The target is a glutathione S-transferase from Pseudomonadota: MSSSPFILYHYPASPYAEKVRLLAGYLGVRWQSVEVPIQPPRDQLAILAGGYRRIPVMQCGADVFCDTAIICEEVISQADRDLASCSEAALELAKRAETDVFFAAIRQGSQLKTAIGLTVMIGFKGMLAFAKDRASFTQGHGPAAQTPDVARSVFSLFLRDLDQMLVSQSYLGGDAPSLSDFCCYHPIFLAQGFKSIKESALPAGVKAWMARMAGFGWGQYSAVSSDEAMAEAKAQEPRPLPEASGDHPDLGQWVTVTPLDTGRVPVTGTLVSRSETRIIVARRSEDVGLCHVHFPVSGFECSVIN

The starting design is a 74-residue minibinder with three helices: GDEELQELAKEVQEKNVKIMEEVIEKYGADKFYISLYERFKEIVDEILNGEYDEEKAEEAMSVLLDIYMDMILN

The site is mostly helical. Target residues Leu112, Ile116, Leu118, Phe124, Met127 and Phe130 form a hydrophobic surface, with polar Ser110 and Gln111 and charged Arg107 and Arg134 nearby. The binder meets it mainly through helices 1 and 3. All structures and effects on binding here are computed predictions, plausible estimates rather than measurements. Each round mutates the best design so far, called the template.

Does the E58M, D70P variant retain, exceed or fall short of the template's binding? It is predicted to fall far short. In helix 3 of the template, Glu58 hydrogen-bonds to target Ser110 and the backbone of Gln111 and Leu112, while binder Asp70 forms a salt bridge with target Arg134. The variant has no reliable placement. Methionine cannot replace those hydrogen bonds, and proline removes a charge and tends to break helices, so either could be responsible.

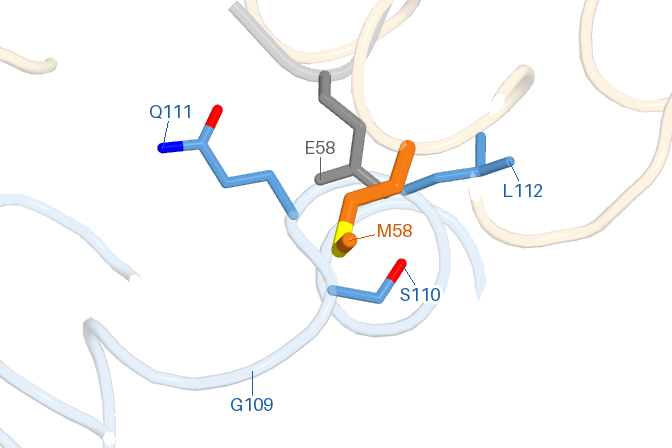
E58M is shown with the old side chain in gray, the new one in orange, and target Ser110, Gln111 and Leu112 in blue. Only one of the repeated predictions is pictured each time, with dashes for its possible hydrogen bonds; the description keeps to bonds found in a majority of the models.

Where does the D30N, A57M variant land relative to the template? Far below it in predicted binding. Binder Asp30 sits in a loop without steady target contact, and Ala57 in helix 3 rests against target Leu112. How the variant docks is uncertain. Methionine may be too bulky for alanine's place, though the loop's lost charge could also matter.

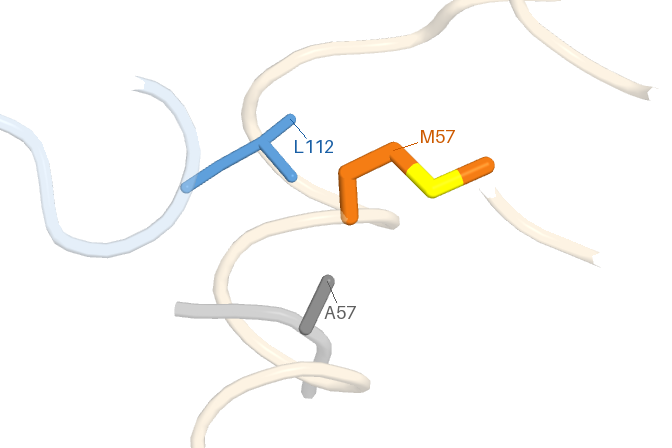
A57M is shown beside target Leu112.

Is binding preserved, improved or reduced following V12N and M69Q? It is predicted to be greatly reduced. Binder Val12 in helix 1 lies against target Ile116, Thr119 and Val120, and binder Met69 in helix 3 meets target Ile106. Both mutations put polar amides into largely hydrophobic surroundings, which may explain why no dependable complex emerges.

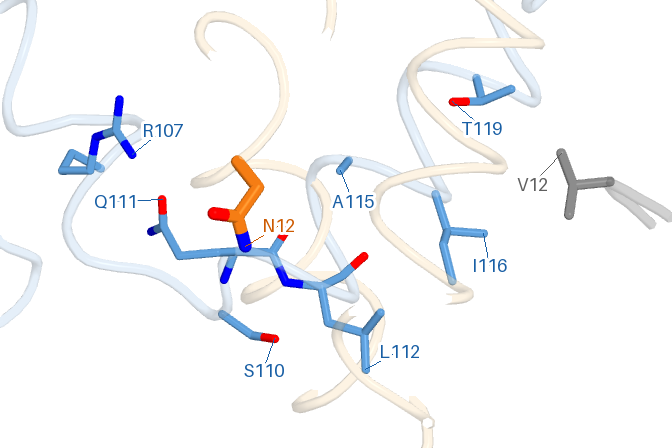
V12N is shown near target Ala115, Ile116 and Thr119, with the variant laid onto the template's pose.

Are V12I and N16S harmful or helpful to the complex? Very harmful, by prediction. In the template, both helix 1 residues touch target Thr119, and binder Val12 also reaches target Ile116 and Val120. The variant's position is unresolved. Isoleucine adds bulk while serine shortens the side chain a turn away, so even these modest changes may spoil a close fit.

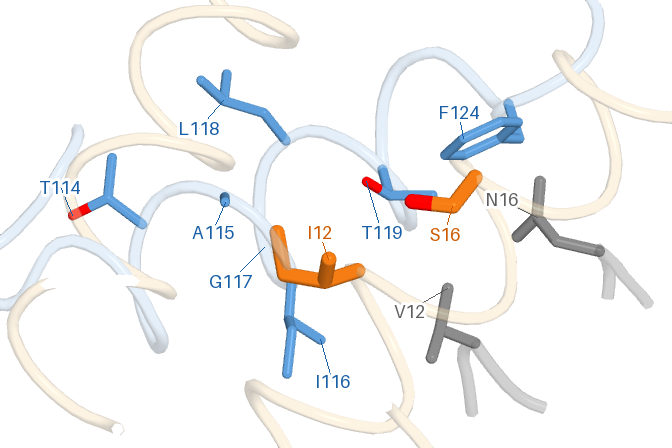
V12I and N16S are shown near target Ile116, Thr119 and Phe124, with the variant laid onto the template's pose.

Do Q13M and Y27N compromise binding relative to the template? No, they are a predicted improvement. Position 13 in binder helix 1 has no steady target contact before or after. In the same helix, Tyr27 packs against target Lys132 and makes a backbone hydrogen bond to it, whereas Asn27 only grazes it. The binder shifts: its Glu4 loses a salt bridge with target Lys195, its Leu8 meets target Ile116, and its Glu11 and Lys15 meet target Phe124. The gain may come from this reseating, though neither mutation can be credited alone. Both are carried forward in the new template.

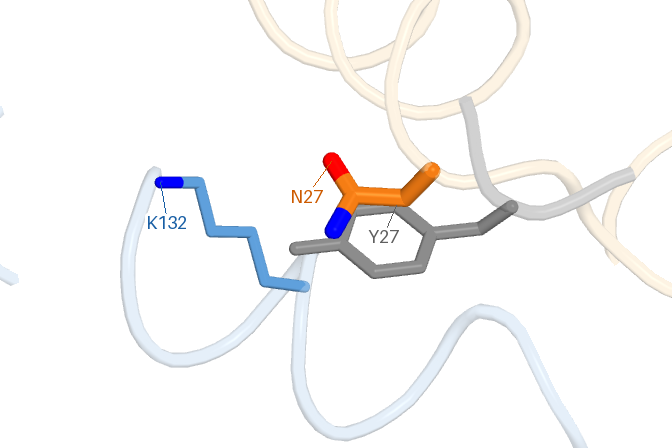
Y27N is shown beside target Lys132, with the old binder laid onto the new pose.

Do D66P and L73H undermine what the template already does well? Yes, they are predicted to undermine it severely. In binder helix 3, Asp66 has a salt bridge with target Arg107, while Pro66 has no steady contact. Binder Leu73 nestles against target Phe102 and Phe103, but His73 leaves them for target Tyr16, Arg54 and the backbone of Ile55. Lost charge pairing, lost hydrophobic packing and helix strain are all plausible costs.

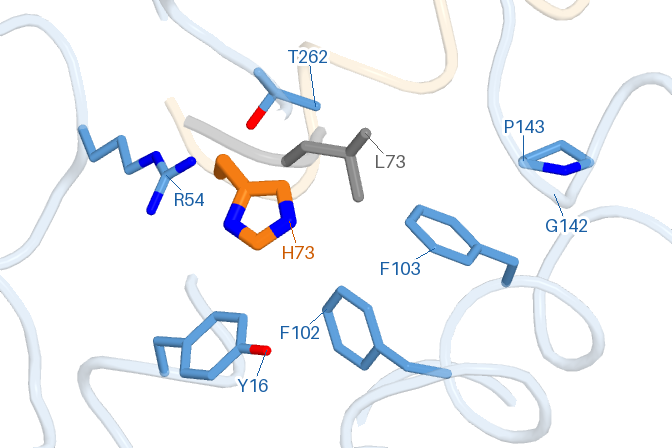
L73H is shown with target Tyr16, Arg54, Phe102, Phe103 and Thr262.

Does the A29L, Y68N variant match, exceed or fall short of the template? Its computed binding falls far short, with no clear docking arrangement. Binder Ala29, in a loop, only brushes target Ala135, but binder Tyr68 in helix 3 lies against target Leu118, Met127 and Phe130. Small, polar asparagine probably cannot fill the ring's place, although the larger loop residue may contribute.

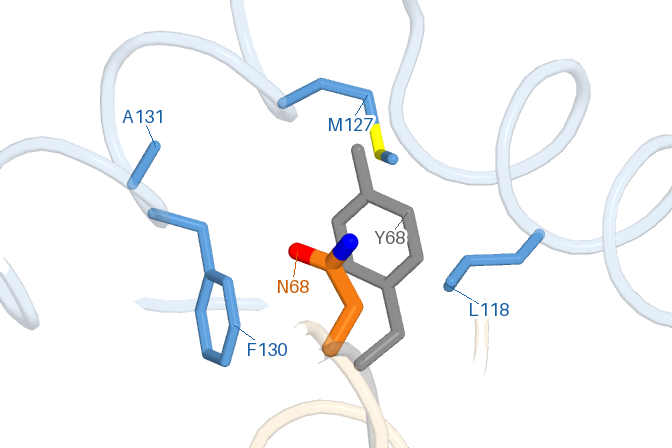
Y68N is shown with target Leu118, Met127, Phe130 and Ala131.

Where do V23A and D30Q leave the design relative to the template? Far below it, as modelled. In binder helix 1, Val23 touches target Ala131 and Lys132, and alanine keeps only Ala131. In the binder's loop, Asp30 only skims the target, whereas Gln30 packs against target Phe137 and hydrogen-bonds to its backbone. With contacts both gained and lost, the size of the drop is not readily explained.

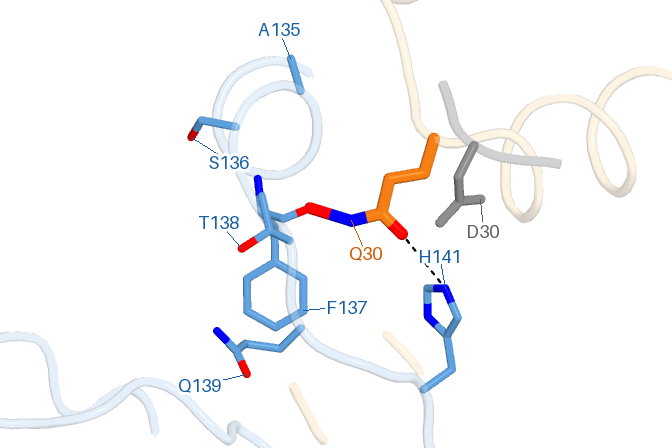
D30Q is shown with target Ala135, Phe137 and Thr138.

Do N16H and M69Y preserve, improve or reduce binding? Predicted binding is roughly preserved. In binder helix 1, Asn16 makes only glancing contact, while His16 hydrogen-bonds to target Thr119 and touches Met127. Binder Tyr69 keeps methionine's contact with target Ile106, and also packs against target Phe103 and hydrogen-bonds to its backbone. The added contacts bring no clear advantage, and the template stays.

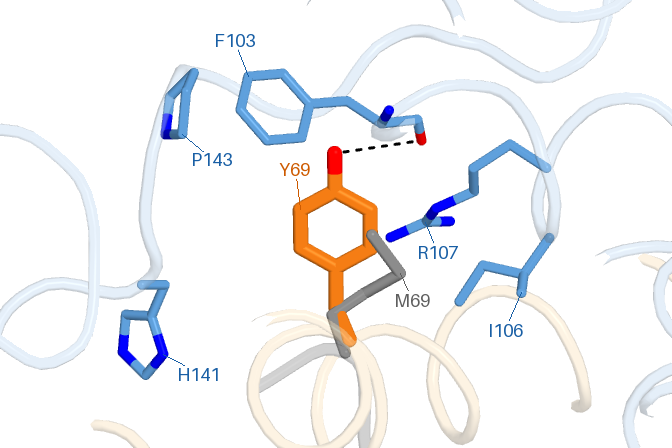
M69Y is shown with target Phe103, Ile106 and Arg107.

Do K15V and M61N help or harm the complex? They are predicted to harm it greatly. Binder Lys15 in helix 1 lies along target Phe124, and binder Met61 in helix 3 fits against target Gln111, Leu112 and Ala115. The variant cannot be placed with confidence. Both replacements are shorter and less suited to helices, so packing and helix stability may both suffer.

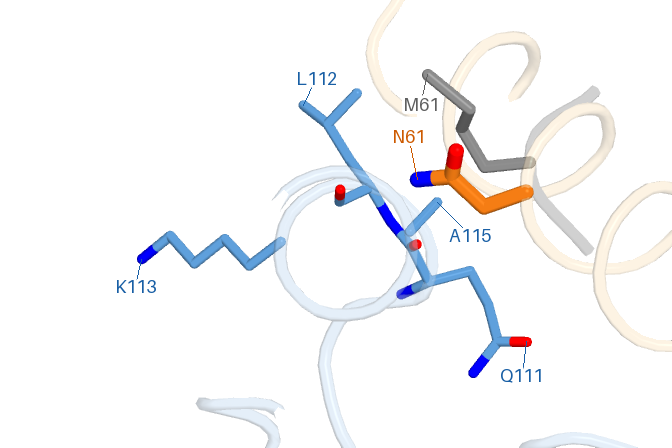
M61N is shown near target Gln111, Leu112 and Ala115, with the variant laid onto the template's pose.

Is binding compromised by A57K and E58F? Yes, heavily, according to the prediction. Binder Ala57 now hardly reaches target Leu112, but binder Glu58 still hydrogen-bonds to target Ser110 and the adjoining backbone. No trustworthy pose emerges for the variant. Phenylalanine, like methionine earlier, cannot supply those bonds, and a long side chain at position 57 may again crowd the site.

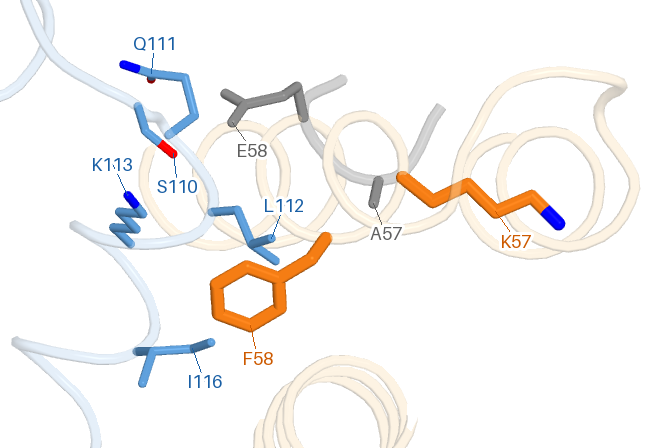
E58F and A57K are shown near target Ser110, Gln111 and Leu112, with the variant laid onto the template's pose.

Do E14R and M71S undermine the template's strengths? No, they are predicted to build on them. Position 14 in binder helix 1 has no steady target contact in either form. In helix 3, Met71 packs against target Ile38, Gln39, Leu118, Ile122 and Phe130. Binder Ser71 instead sits against target Phe130, Asp133 and Arg134. It hydrogen-bonds to Asp133 and the Phe130 backbone, and its own backbone bonds to target Arg53. Binder Phe32 also gains contact with target Arg134, and binder Ile72 with target Phe130. A small hydroxyl side chain plausibly lets the helix end settle against polar partners, though Arg14 may contribute. Both mutations join the template.

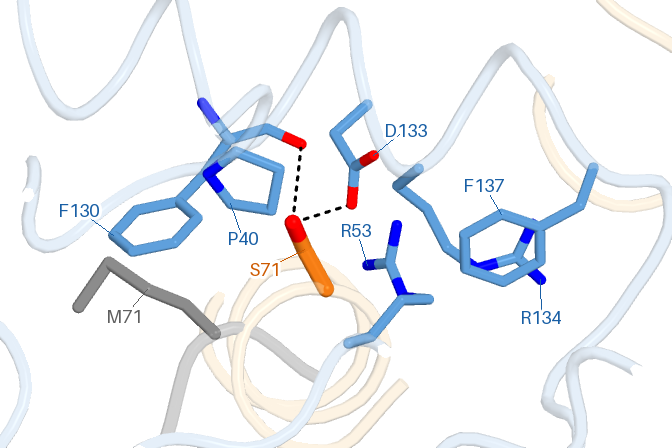
M71S is shown with target Arg53, Phe130, Asp133 and Arg134, with the old binder laid onto the new pose.

Does the E11N, Y68H variant retain, exceed or fall short of this template's binding? It is expected to fall far short. Position 11 in binder helix 1 only grazes target Phe124 either way. Binder His68 keeps tyrosine's contacts with target Phe130 and Ala131 but loses Leu118 and Met127, and binder Asp70 loses its salt bridge. As with Y68N, a smaller, more polar residue seems to cover this hydrophobic patch poorly, though neither change is tested alone.

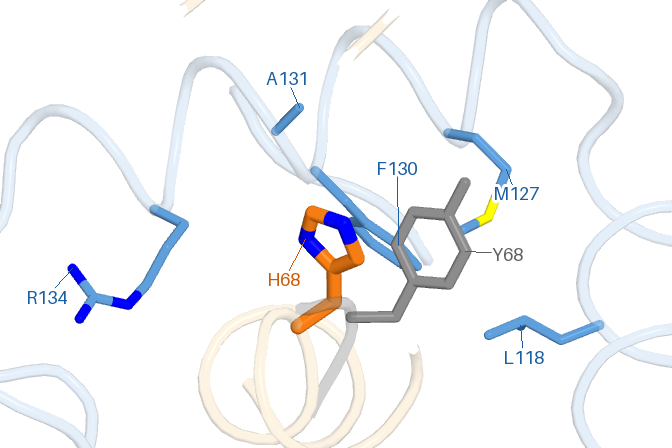
Y68H is shown with target Leu118, Met127, Phe130 and Ala131.

Where does the Y33F, D70F variant stand against the template? Below it in predicted binding. In binder helix 2, Phe33 keeps tyrosine's contacts with target Arg134 and Ala135. Binder Phe70 gives up aspartate's salt bridge with target Arg134 and its packing against Phe137, and merely brushes target Gly142 and Pro143. Binder Ser71 also loses its bond to the backbone of target Phe130. These losses suggest a cost at position 70 without isolating it.

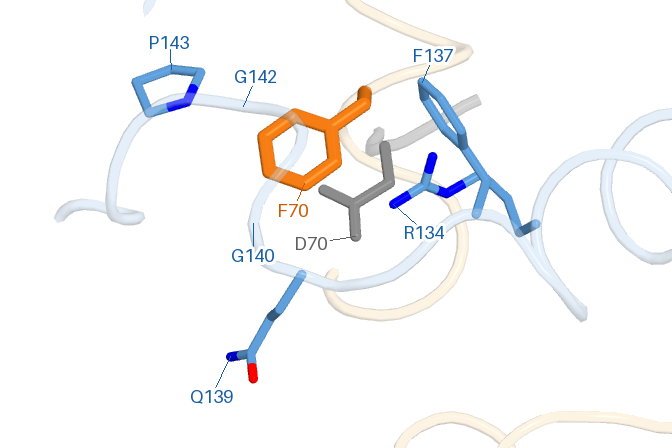
D70F is shown with target Arg134, Phe137, Gly142 and Pro143.

Is binding preserved, improved or reduced after K26E and F32Y? It is about preserved in the prediction. Position 26 in binder helix 1 has no steady target contact with either charge. In helix 2, Tyr32 rests against target Arg134 as phenylalanine does, presumably because both offer a flat ring. The template is unchanged.

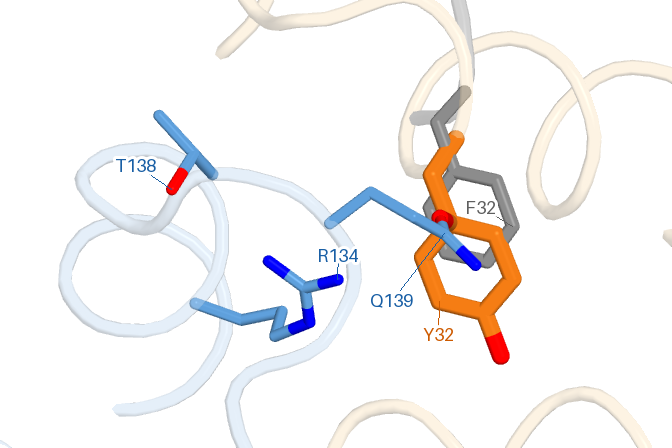
F32Y is shown with target Arg134, Thr138 and Gln139.

Are A9G and Y33R helpful or harmful to the complex? The computed effect is very harmful, and the docking becomes uncertain. Binder Ala9 in helix 1 lightly touches target Leu112 and Ile116, while binder Tyr33 lies against target Arg134 and Ala135. Glycine may loosen its helix, and arginine replaces a ring with a positive charge that Arg134 could repel.

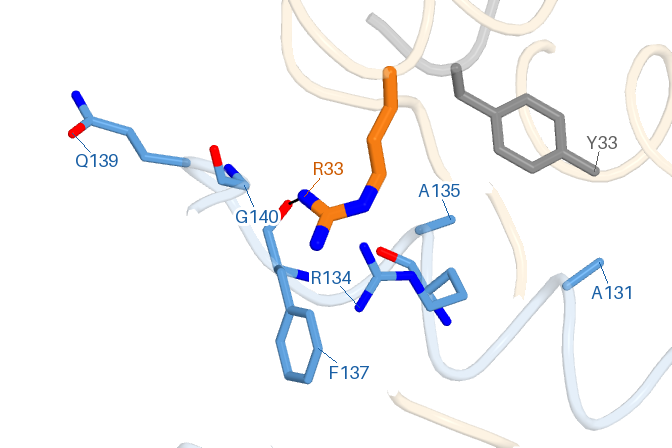
Y33R is shown with target Ala131, Arg134 and Ala135.

Do M69W and N74F compromise binding? No, predicted binding roughly matches the template's. Binder Trp69 keeps methionine's contact with target Ile106, adds target Phe103, Arg107 and Ala145, and hydrogen-bonds to the backbone of target Pro143. At the binder's tip, Asn74 hydrogen-bonds with target Arg53 and Gly263, whereas Phe74 simply leans on Arg53. Binder Asp70 trades its salt bridge for contacts with target His141 and Gly142. Gains and losses may cancel, and neither mutation is kept.

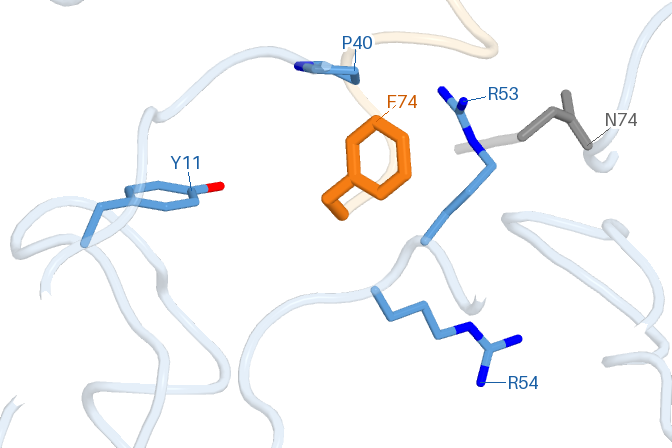
N74F is shown with target Pro40, Arg53 and Arg54, with the old binder laid onto the new pose.

The best design carries Q13M, E14R, Y27N and M71S. Its interface is modelled with confidence, and it is predicted to bind far better than the starting design.

Its sequence is: GDEELQELAKEVMRKNVKIMEEVIEKNGADKFYISLYERFKEIVDEILNGEYDEEKAEEAMSVLLDIYMDSILN

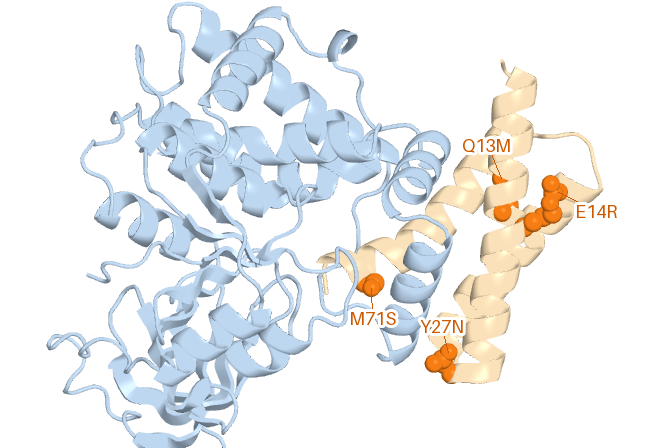
The whole final complex is shown with the target in pale blue, the binder in pale orange, and side chains that differ from the start as orange spheres.

Against this target, the predictions favor an interface carried by binder helix 3, with hydrophobic packing held between polar anchors. Because mutations come in pairs, the preferences of single positions are inferences. The packing favors binder Met61 against target Leu112 and Ala115, a large aromatic ring at binder position 68 against target Leu118, Met127 and Phe130, and binder Leu73 against target Phe102 and Phe103. Binder position 69 accommodates methionine, tyrosine or tryptophan beside target Ile106.

The favored anchors are binder Glu58 at target Ser110 and the adjoining backbone, binder Asp66 and Asp70 opposite target Arg107 and Arg134, and a small hydrogen-bonding residue, serine, at binder position 71 beside target Asp133. Support comes from binder Val12, Lys15 and Val23 along helix 1, and from aromatic rings at binder positions 32 and 33 against target Arg134. Binder position 27 does not appear to need a large ring.

The predictions disfavor proline or glycine within the binder's helices, smaller polar residues at its hydrophobic contacts, and nonpolar replacements for its acidic anchors. Designs with added bulk at position 57, an amide in place of Asp30 or a positive charge at position 33 also fare poorly. Extra contacts alone do not ensure better predicted binding.